Mutating a minibinder against a DUF362 domain-containing protein

The target is a DUF362 domain-containing protein from Methanobrevibacter sp.

Target sequence: MPRHLVSGLKYLTVMELKKLDFSTQEIGEILEMDRTTVSHFIHGRNLSSNSIDVARVILDLTPQDSFKMIYSLCQNEKLTFTILKYCSNNPKIRIKDSCIGCGVCVEICAMDALKLVDLNSSVDLDSCCGCLLCTDFCPTNSIEILEADGGK

Starting binder: NNLSTDEKVRLMAELSREFSKDIDVSDETDAQYYIDFAETLVSVAEKAGDKGTAEELREIMKEVFAELKKKYNQ

Computed backbone of the complex, before any changes:
Amino acid sequence: MPRHLVSGLKYLTVMELKKLDFSTQEIGEILEMDRTTVSHFIHGRNLSSNSIDVARVILDLTPQDSFKMIYSLCQNEKLTFTILKYCSNNPKIRIKDSCIGCGVCVEICAMDALKLVDLNSSVDLDSCCGCLLCTDFCPTNSIEILEADGGK
Amino acid sequence: NNLSTDEKVRLMAELSREFSKDIDVSDETDAQYYIDFAETLVSVAEKAGDKGTAEELREIMKEVFAELKKKYNQ
Repeated sequence: MPRHLVSGLKYLTVMELKKLDFSTQEIGEILEMDRTTVSHFIHGRNLSSNSIDVARVILDLTPQDSFKMIYSLCQNEKLTFTILKYCSNNPKIRIKDSCIGCGVCVEICAMDALKLVDLNSSVDLDSCCGCLLCTDFCPTNSIEILEADGGK
Repeated sequence: NNLSTDEKVRLMAELSREFSKDIDVSDETDAQYYIDFAETLVSVAEKAGDKGTAEELREIMKEVFAELKKKYNQ
């Protein structure tokens, strides 16, 4: 595991969690990091700008490419989805009427953000990390990716 | 984030070389993580029009595959 590259991703996640008012203890528990290391990240003295810049480039890729690269670097499913949840520009998805209720997306979603409701998949956007893996496997192309509207 | 295309290419190449040095080729799972990473990065580089980075990554992947093949044939 390339530790300084993973540290850049963890740094950005720490800063996002801090914006959401998580304590250093809570952040450490979420990211499986020592509280002292979390505190050092918050004060901005532990990382080279190159590690942070690489992390930003990875997060600026398409959601699927970001997931694939973060997963292969972190080698940890929980950490990968946590980074995506807090650091990616989370796309919204919607299930179109063309959905046949096959359940493939439900089975592959590691965040359990998708459920079958009657004949359709239904999405919980608060649980969704925005990795968009489900769109690659939907046999009817029934998962619509919604563009972000300037934060309104 | 104001990185130029050239700066992004350099960072991606550095990322690939650093990751390749961390691979334990005796561990099939570790090798597979690198392969998945490198294939993704080749795709990203090609989408950006950076054929030089894509070729460098393929050369590194060939070295990893060669080491894996030697172990399975021994």

All structures and binding outcomes here are computed predictions, not measurements.

1. What does L11S do to the binder's first helix, where Leu11 rests against target Val54? Prediction: The design scores below the starting binder, which remains the baseline. No reliable bound arrangement emerges, perhaps because small, polar serine cannot cover the valine as leucine does.

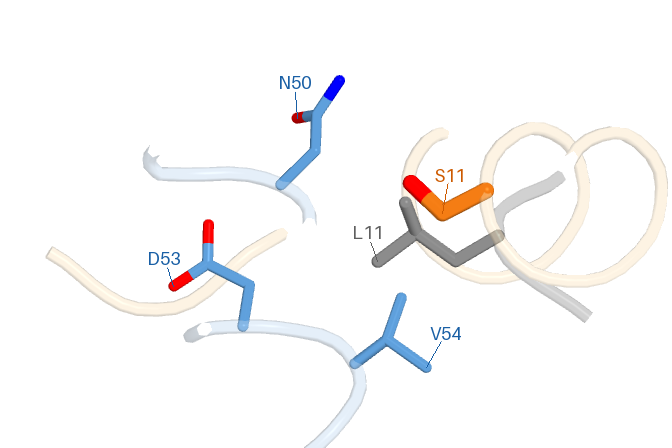
L11S beside target Asn50, Asp53 and Val54, with the old side chain gray, the new one orange and target residues blue. Throughout, dashed lines are the polar contacts of just the one model drawn; some don't hold up in repeat predictions, and the text doesn't count them.

2. How do F19Y, A38M, A48Q and G52A fare together? Binder Phe19 touches target Pro2, Ser72 and Leu73, while the other three make no lasting contact. Prediction: The modelled interaction gets stronger, and all four mutations enter the baseline. Tyr19 keeps an aromatic ring against Pro2 and Leu73, and the others stay off the interface. No single mutation can take the credit.

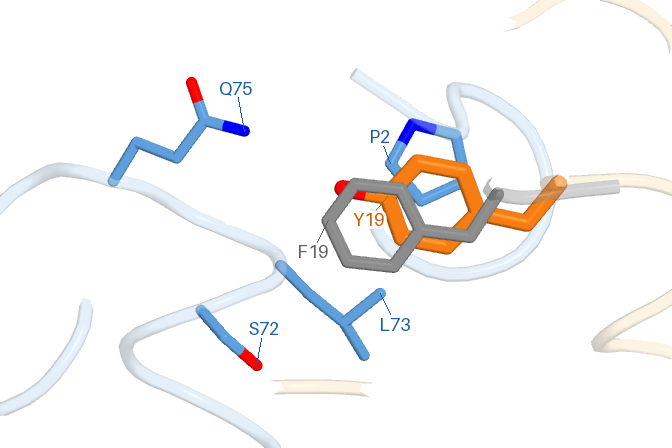
F19Y with target Pro2, Ser72, Leu73 and Gln75.

3. What happens when L15A shortens a first-helix side chain lying against target Leu5 and Val54? Prediction: This design outperforms the baseline in silico and replaces it. Ala15 retains both partners, and binder Met12 now reaches target Ile58. The smaller side chain may let the helix settle more snugly.

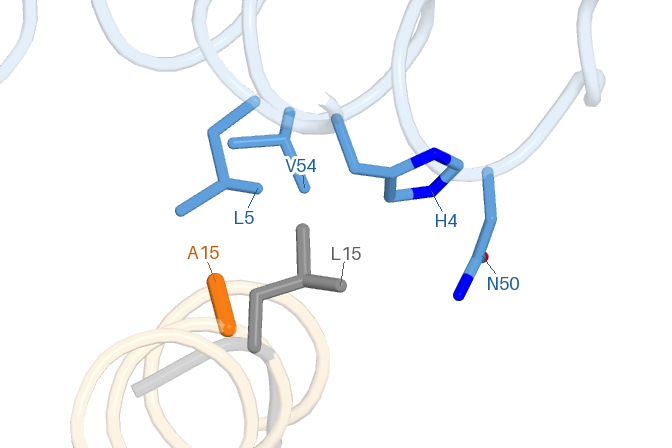
L15A with target His4, Leu5, Asn50 and Val54.

4. And the same swap one turn away, L11A, where the binder's leucine now meets target Asp53 and Val54? Prediction: Binding is predicted to be weaker, so Leu11 stays. Alanine only grazes Val54, and binder Met12 loses that residue too. This position seems to need more hydrophobic reach.

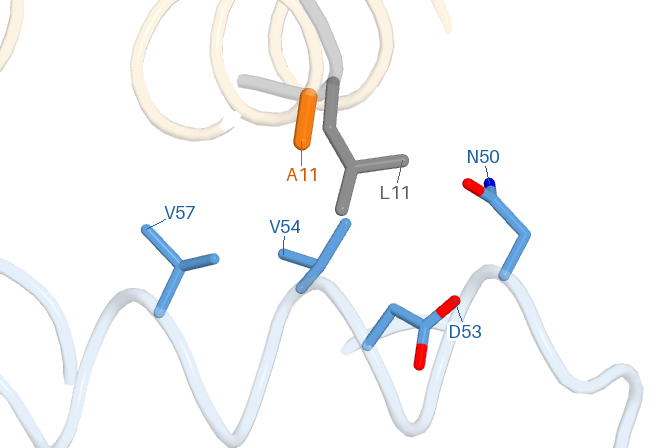
L11A with target Asn50, Asp53, Val54 and Val57.

5. What comes of combining K8R, E18L, Y19F and T40V? Binder Lys8 touches target Val57, Glu18 touches target His4, and Thr40 lies against target Asp65, Lys68 and Met69. Tyr19, besides its ring contacts, now hydrogen-bonds to target Gln75 and the Ser72 backbone. Prediction: The combination underperforms in silico and is dropped. Arg8 forms a salt bridge with target Asp60, Leu18 meets target Leu5, and Val40 keeps threonine's partners. Phe19 lacks tyrosine's hydroxyl and loses the hydrogen bonds, a plausible cost, though binder Met12 and Val44 also lose contacts.

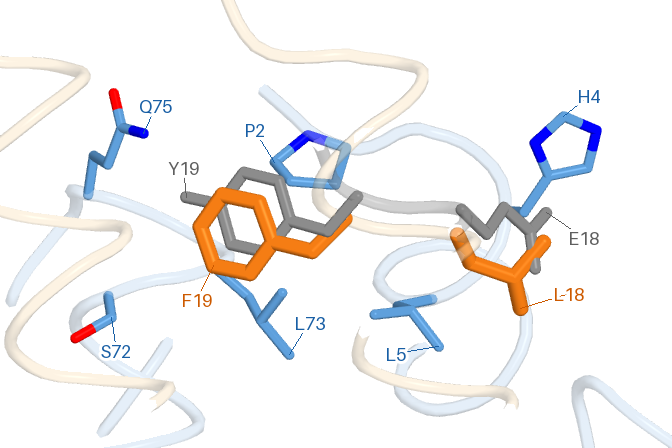
Y19F and E18L with target Pro2, His4, Leu5, Ser72, Leu73 and Gln75.

6. What about M12D, T40W, L41F and K47S? Binder Met12 covers target Val54, Val57 and Ile58. On the second helix, Thr40 meets target Asp65, Lys68 and Met69, Leu41 shares Met69, and Lys47 forms a salt bridge with Asp65. Prediction: The design scores far below the baseline, with no dependable placement on the target. A charge on a hydrophobic patch, crowding by two rings and removal of the salt bridge could each contribute.

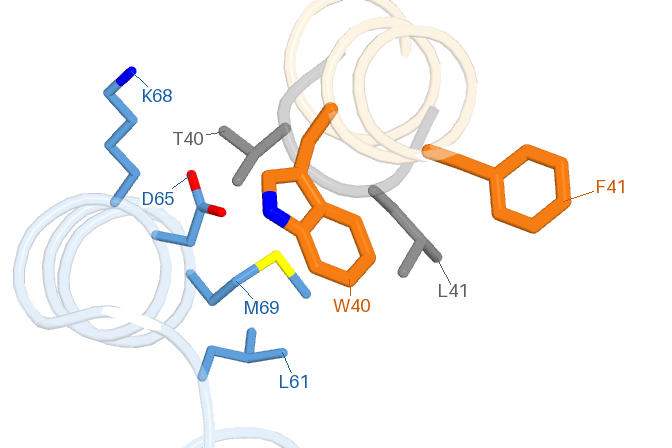
T40W and L41F laid onto the baseline's pose, with target Leu61, Asp65, Lys68 and Met69.

7. Does A13K matter, at a first-helix position with no steady target partner? Prediction: Binding is predicted to be stronger, and Lys13 joins the baseline. The lysine has no lasting partner either, so the contacts do not explain the gain.

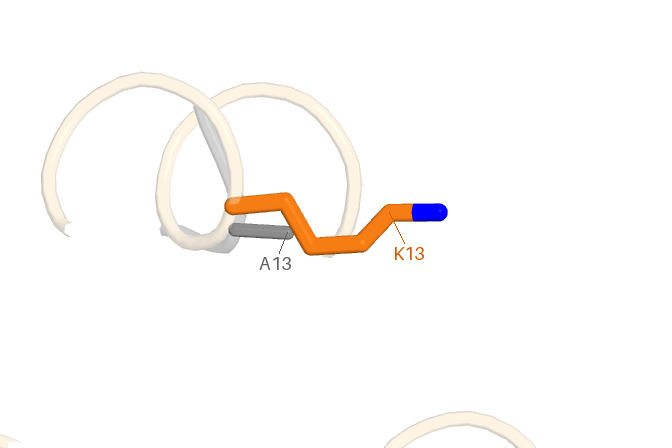
A13K, with no target residue near enough to draw.

8. How does the binder respond to A15R, Y19R, D30L and Y33F? Its Ala15 sits against target Leu5 and Val54, and its Tyr19 engages target Pro2, Ser72, Leu73 and Gln75. Its Asp30 brushes target Met1 and Gln75, while its Tyr33 rests on Ser72 and Gln75. Prediction: The modelled interaction gets much weaker, and the baseline stands. No convincing complex forms. Two long, charged arginines probably fit poorly among largely nonpolar neighbors, although neither is tested alone.

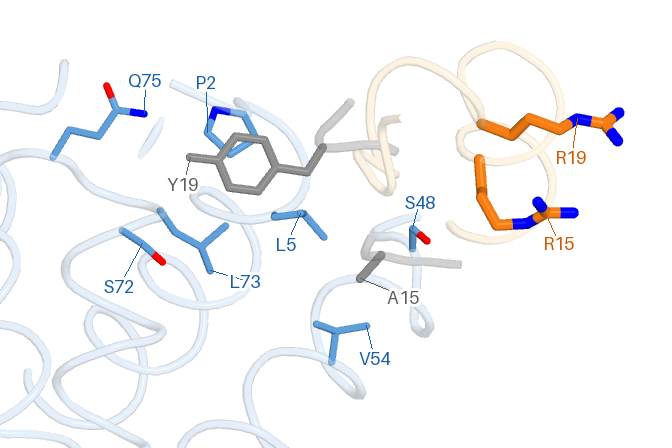
Y19R and A15R laid onto the baseline's pose, with target Pro2, Leu5, Ser48, Val54, Ser72, Leu73 and Gln75.

9. What does A31I do on the binder's second helix, where alanine has no regular target contact? Prediction: The design scores about level with the baseline and is not kept. Isoleucine also stays off the target, which likely explains the tie.

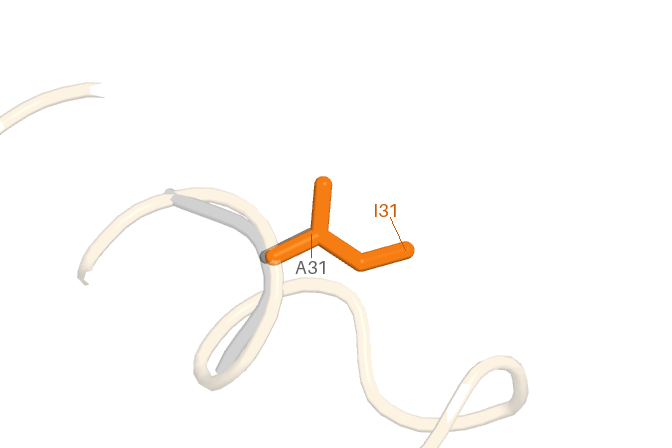
A31I, with no target residue close enough to show.

10. What about D30H next door, replacing an aspartate that skims target Met1 and Gln75? Prediction: Modelled binding hardly changes, so Asp30 stays. Histidine just brushes Gln75, and binder Tyr19 adds packing against target Ser72. Position 30 looks peripheral.

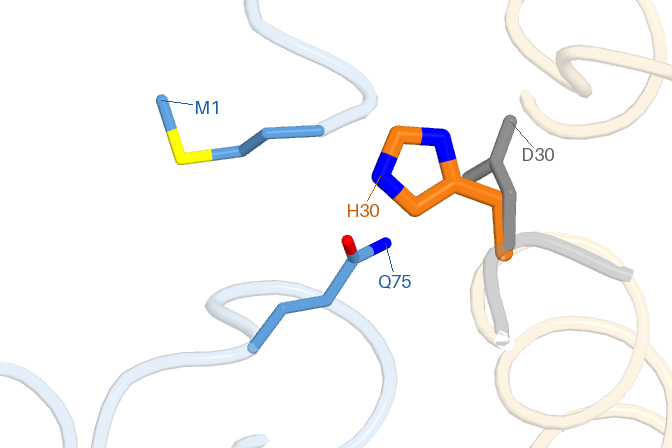
D30H with target Met1 and Gln75.

11. What follows from F37V, where the binder's ring lies on target Met69 and Leu73? Prediction: The design underperforms by a wide margin in silico. Valine still touches both, plus target Ser72, but binder Tyr19 loses its hydrogen bonds and Leu11 leaves target Asn50. The ring's bulk may hold the binder in the position those contacts require.

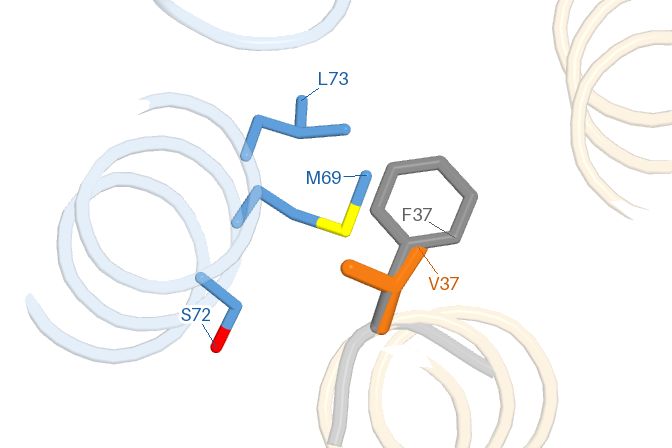
F37V with target Met69, Ser72 and Leu73.

12. What is the effect of D22N, which neutralizes a binder residue touching target Pro2? Prediction: The two designs score about the same, and the baseline stays. Asn22 loses steady contact, while binder Lys8 pairs with target Asp60, and binder Glu14 hydrogen-bonds to target Asn50 as Leu11 leaves it. These shifts may be minor or may cancel out.

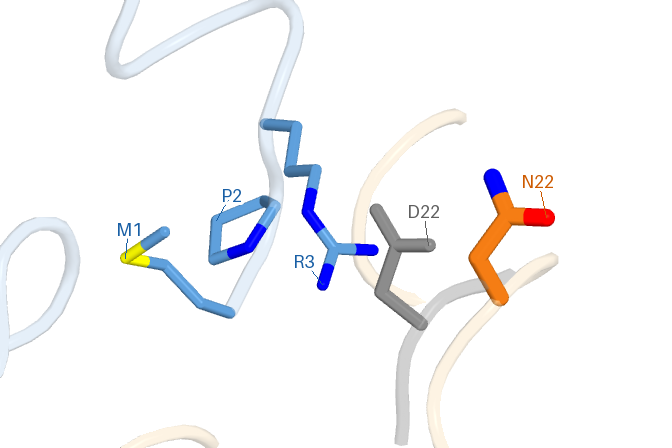
D22N with target Met1, Pro2 and Arg3.

13. What if D22N comes with K8I, E18K and D30A? Binder Asp22 and Lys8 lean on target Pro2 and Val57 respectively, while Glu18 grazes target His4 and Asp30 grazes target Met1 and Gln75. Prediction: Computed binding is far weaker, and the binder finds no trustworthy position. D22N alone is tolerated, which points to the other mutations or the combination. Removing three acidic side chains may upset the charge balance.

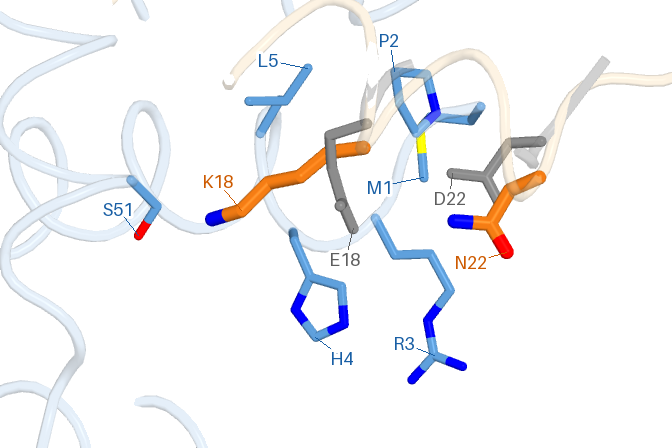
E18K and D22N laid onto the baseline's pose, with target Met1, Pro2, Arg3, His4, Leu5 and Ser51.

14. Where do N1F, L3N, Y33L and V44E lead? Binder Asn1 skims target Arg56, Val57 and Asp60, and Leu3 touches target Asp53. Tyr33 meets target Ser72 and Gln75, and Val44 meets target Leu61 and Asp65. Prediction: This set scores far below the baseline. Positions 1 and 3 disengage, and binder Met12 loses target Val54 and Val57, though Leu33 stays in contact. Glu44 lands near Asp65, and binder Glu7 near Asp53, so repulsion between acids is one likely cause.

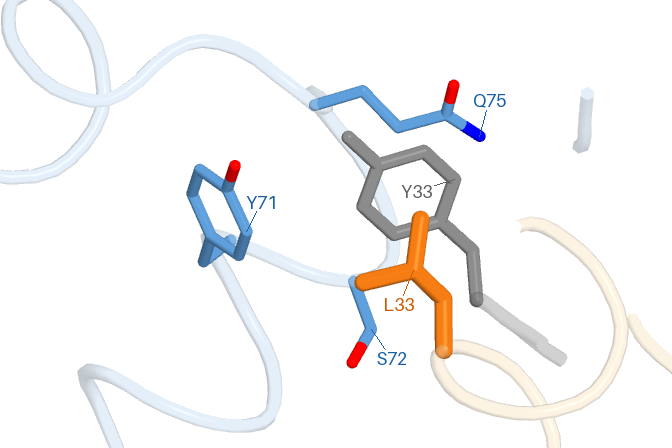
Y33L with target Tyr71, Ser72 and Gln75.

15. What happens when A15L restores leucine where alanine meets target Leu5 and Val54? Prediction: The modelled interaction gets much weaker, so Ala15 stays. Leucine touches the same pair, but binder Leu3, Leu11 and Met12 lose target Asp53, Asn50 and Val54 respectively. Together with design 3, this suggests that bulk here props the helix away from the target.

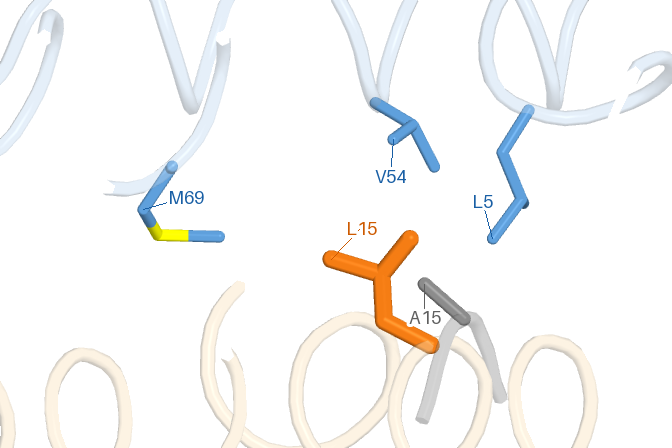
A15L with target Leu5, Val54 and Met69.

16. How does D30N fare, removing a binder charge that lightly touches target Met1 and Gln75? Prediction: It roughly matches the baseline in silico and is not adopted. Asn30 has no lasting partner, and the shifts elsewhere resemble those of design 12. As with histidine, this charge appears dispensable.

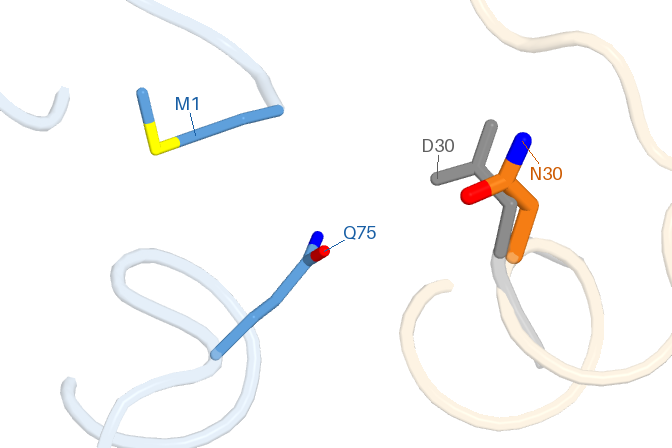
D30N with target Met1 and Gln75.

17. What does L11Q do where the binder's leucine spans target Asn50, Asp53 and Val54? Prediction: The design scores below the baseline. Glutamine hydrogen-bonds to Asn50 but gives up the packing, and binder Met12 loses target Ile58. Taken with serine and alanine, this suggests that position 11 needs both size and nonpolar character.

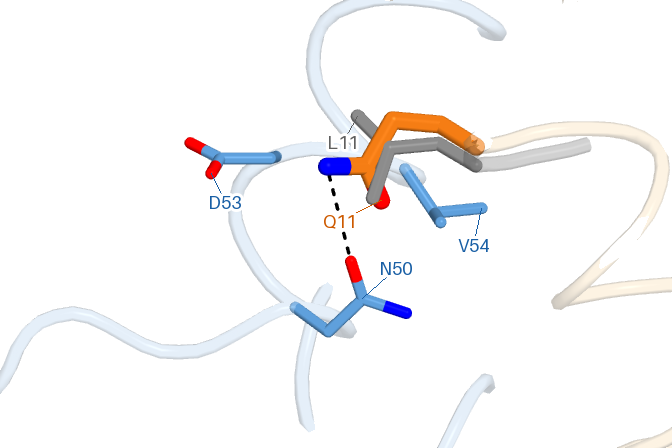
L11Q with target Asn50, Asp53 and Val54.

18. And Y33T, where the binder's tyrosine lies across target Ser72 and Gln75? Prediction: Binding is predicted to be much weaker, and Tyr33 stays. Threonine keeps both partners, but binder Tyr19 loses its hydrogen bond to Gln75. The larger side chain may help hold that glutamine in place.

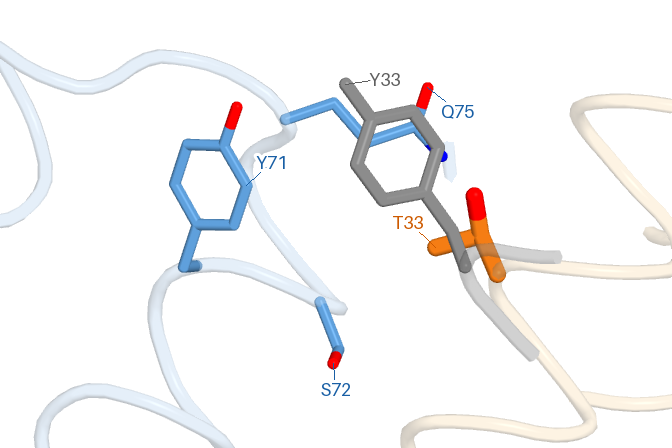
Y33T with target Tyr71, Ser72 and Gln75.

The best overall is design 7, carrying A13K, L15A, F19Y, A38M, A48Q and G52A. It scores far above the starting binder, and its interface is predicted with confidence.

Final binder: NNLSTDEKVRLMKEASREYSKDIDVSDETDAQYYIDFMETLVSVAEKQGDKATAEELREIMKEVFAELKKKYNQ

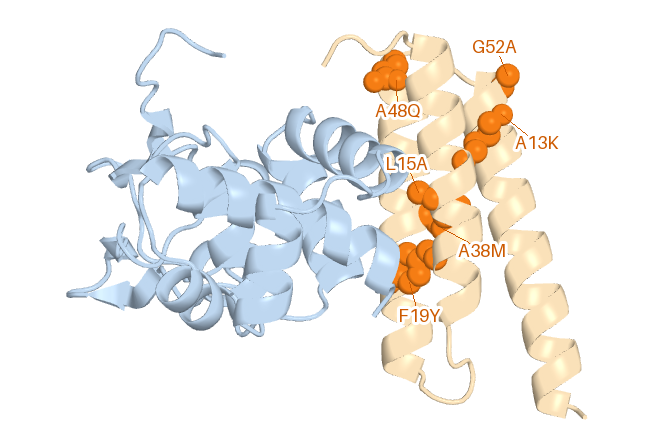
The final complex, with the target pale blue, the binder pale orange and side chains that differ from the start as orange spheres.

On the binder's first helix, the predictions favor hydrophobic side chains of well-matched size: leucine at 11 against target Val54, a small alanine at 15 against target Leu5 and Val54, and Met12 over target Val54, Val57 and Ile58. Tyrosine seems to suit position 19, combining ring packing with hydrogen bonds to target Gln75 and the Ser72 backbone, though neither 12 nor 19 is varied alone. Lysine at 13 is favored for reasons the contacts do not reveal.

On the second helix, they favor the aromatic Tyr33 over target Ser72 and Gln75, and Phe37 over target Met69 and Leu73. Binder Thr40, Leu41 and Val44 extend the packing, and Lys47 offers a positive charge to target Asp65, although these four change only in groups.

The predictions argue against enlarging position 15, shrinking 33 or 37, and making 11 small or polar. Less certainly, they disfavor acids at 12 or 44. Single mutations at 22, 30 and 31 change little, and a new polar contact is no guarantee of progress: the salt bridge from binder position 8 to target Asp60 appears only in designs that tie or score lower.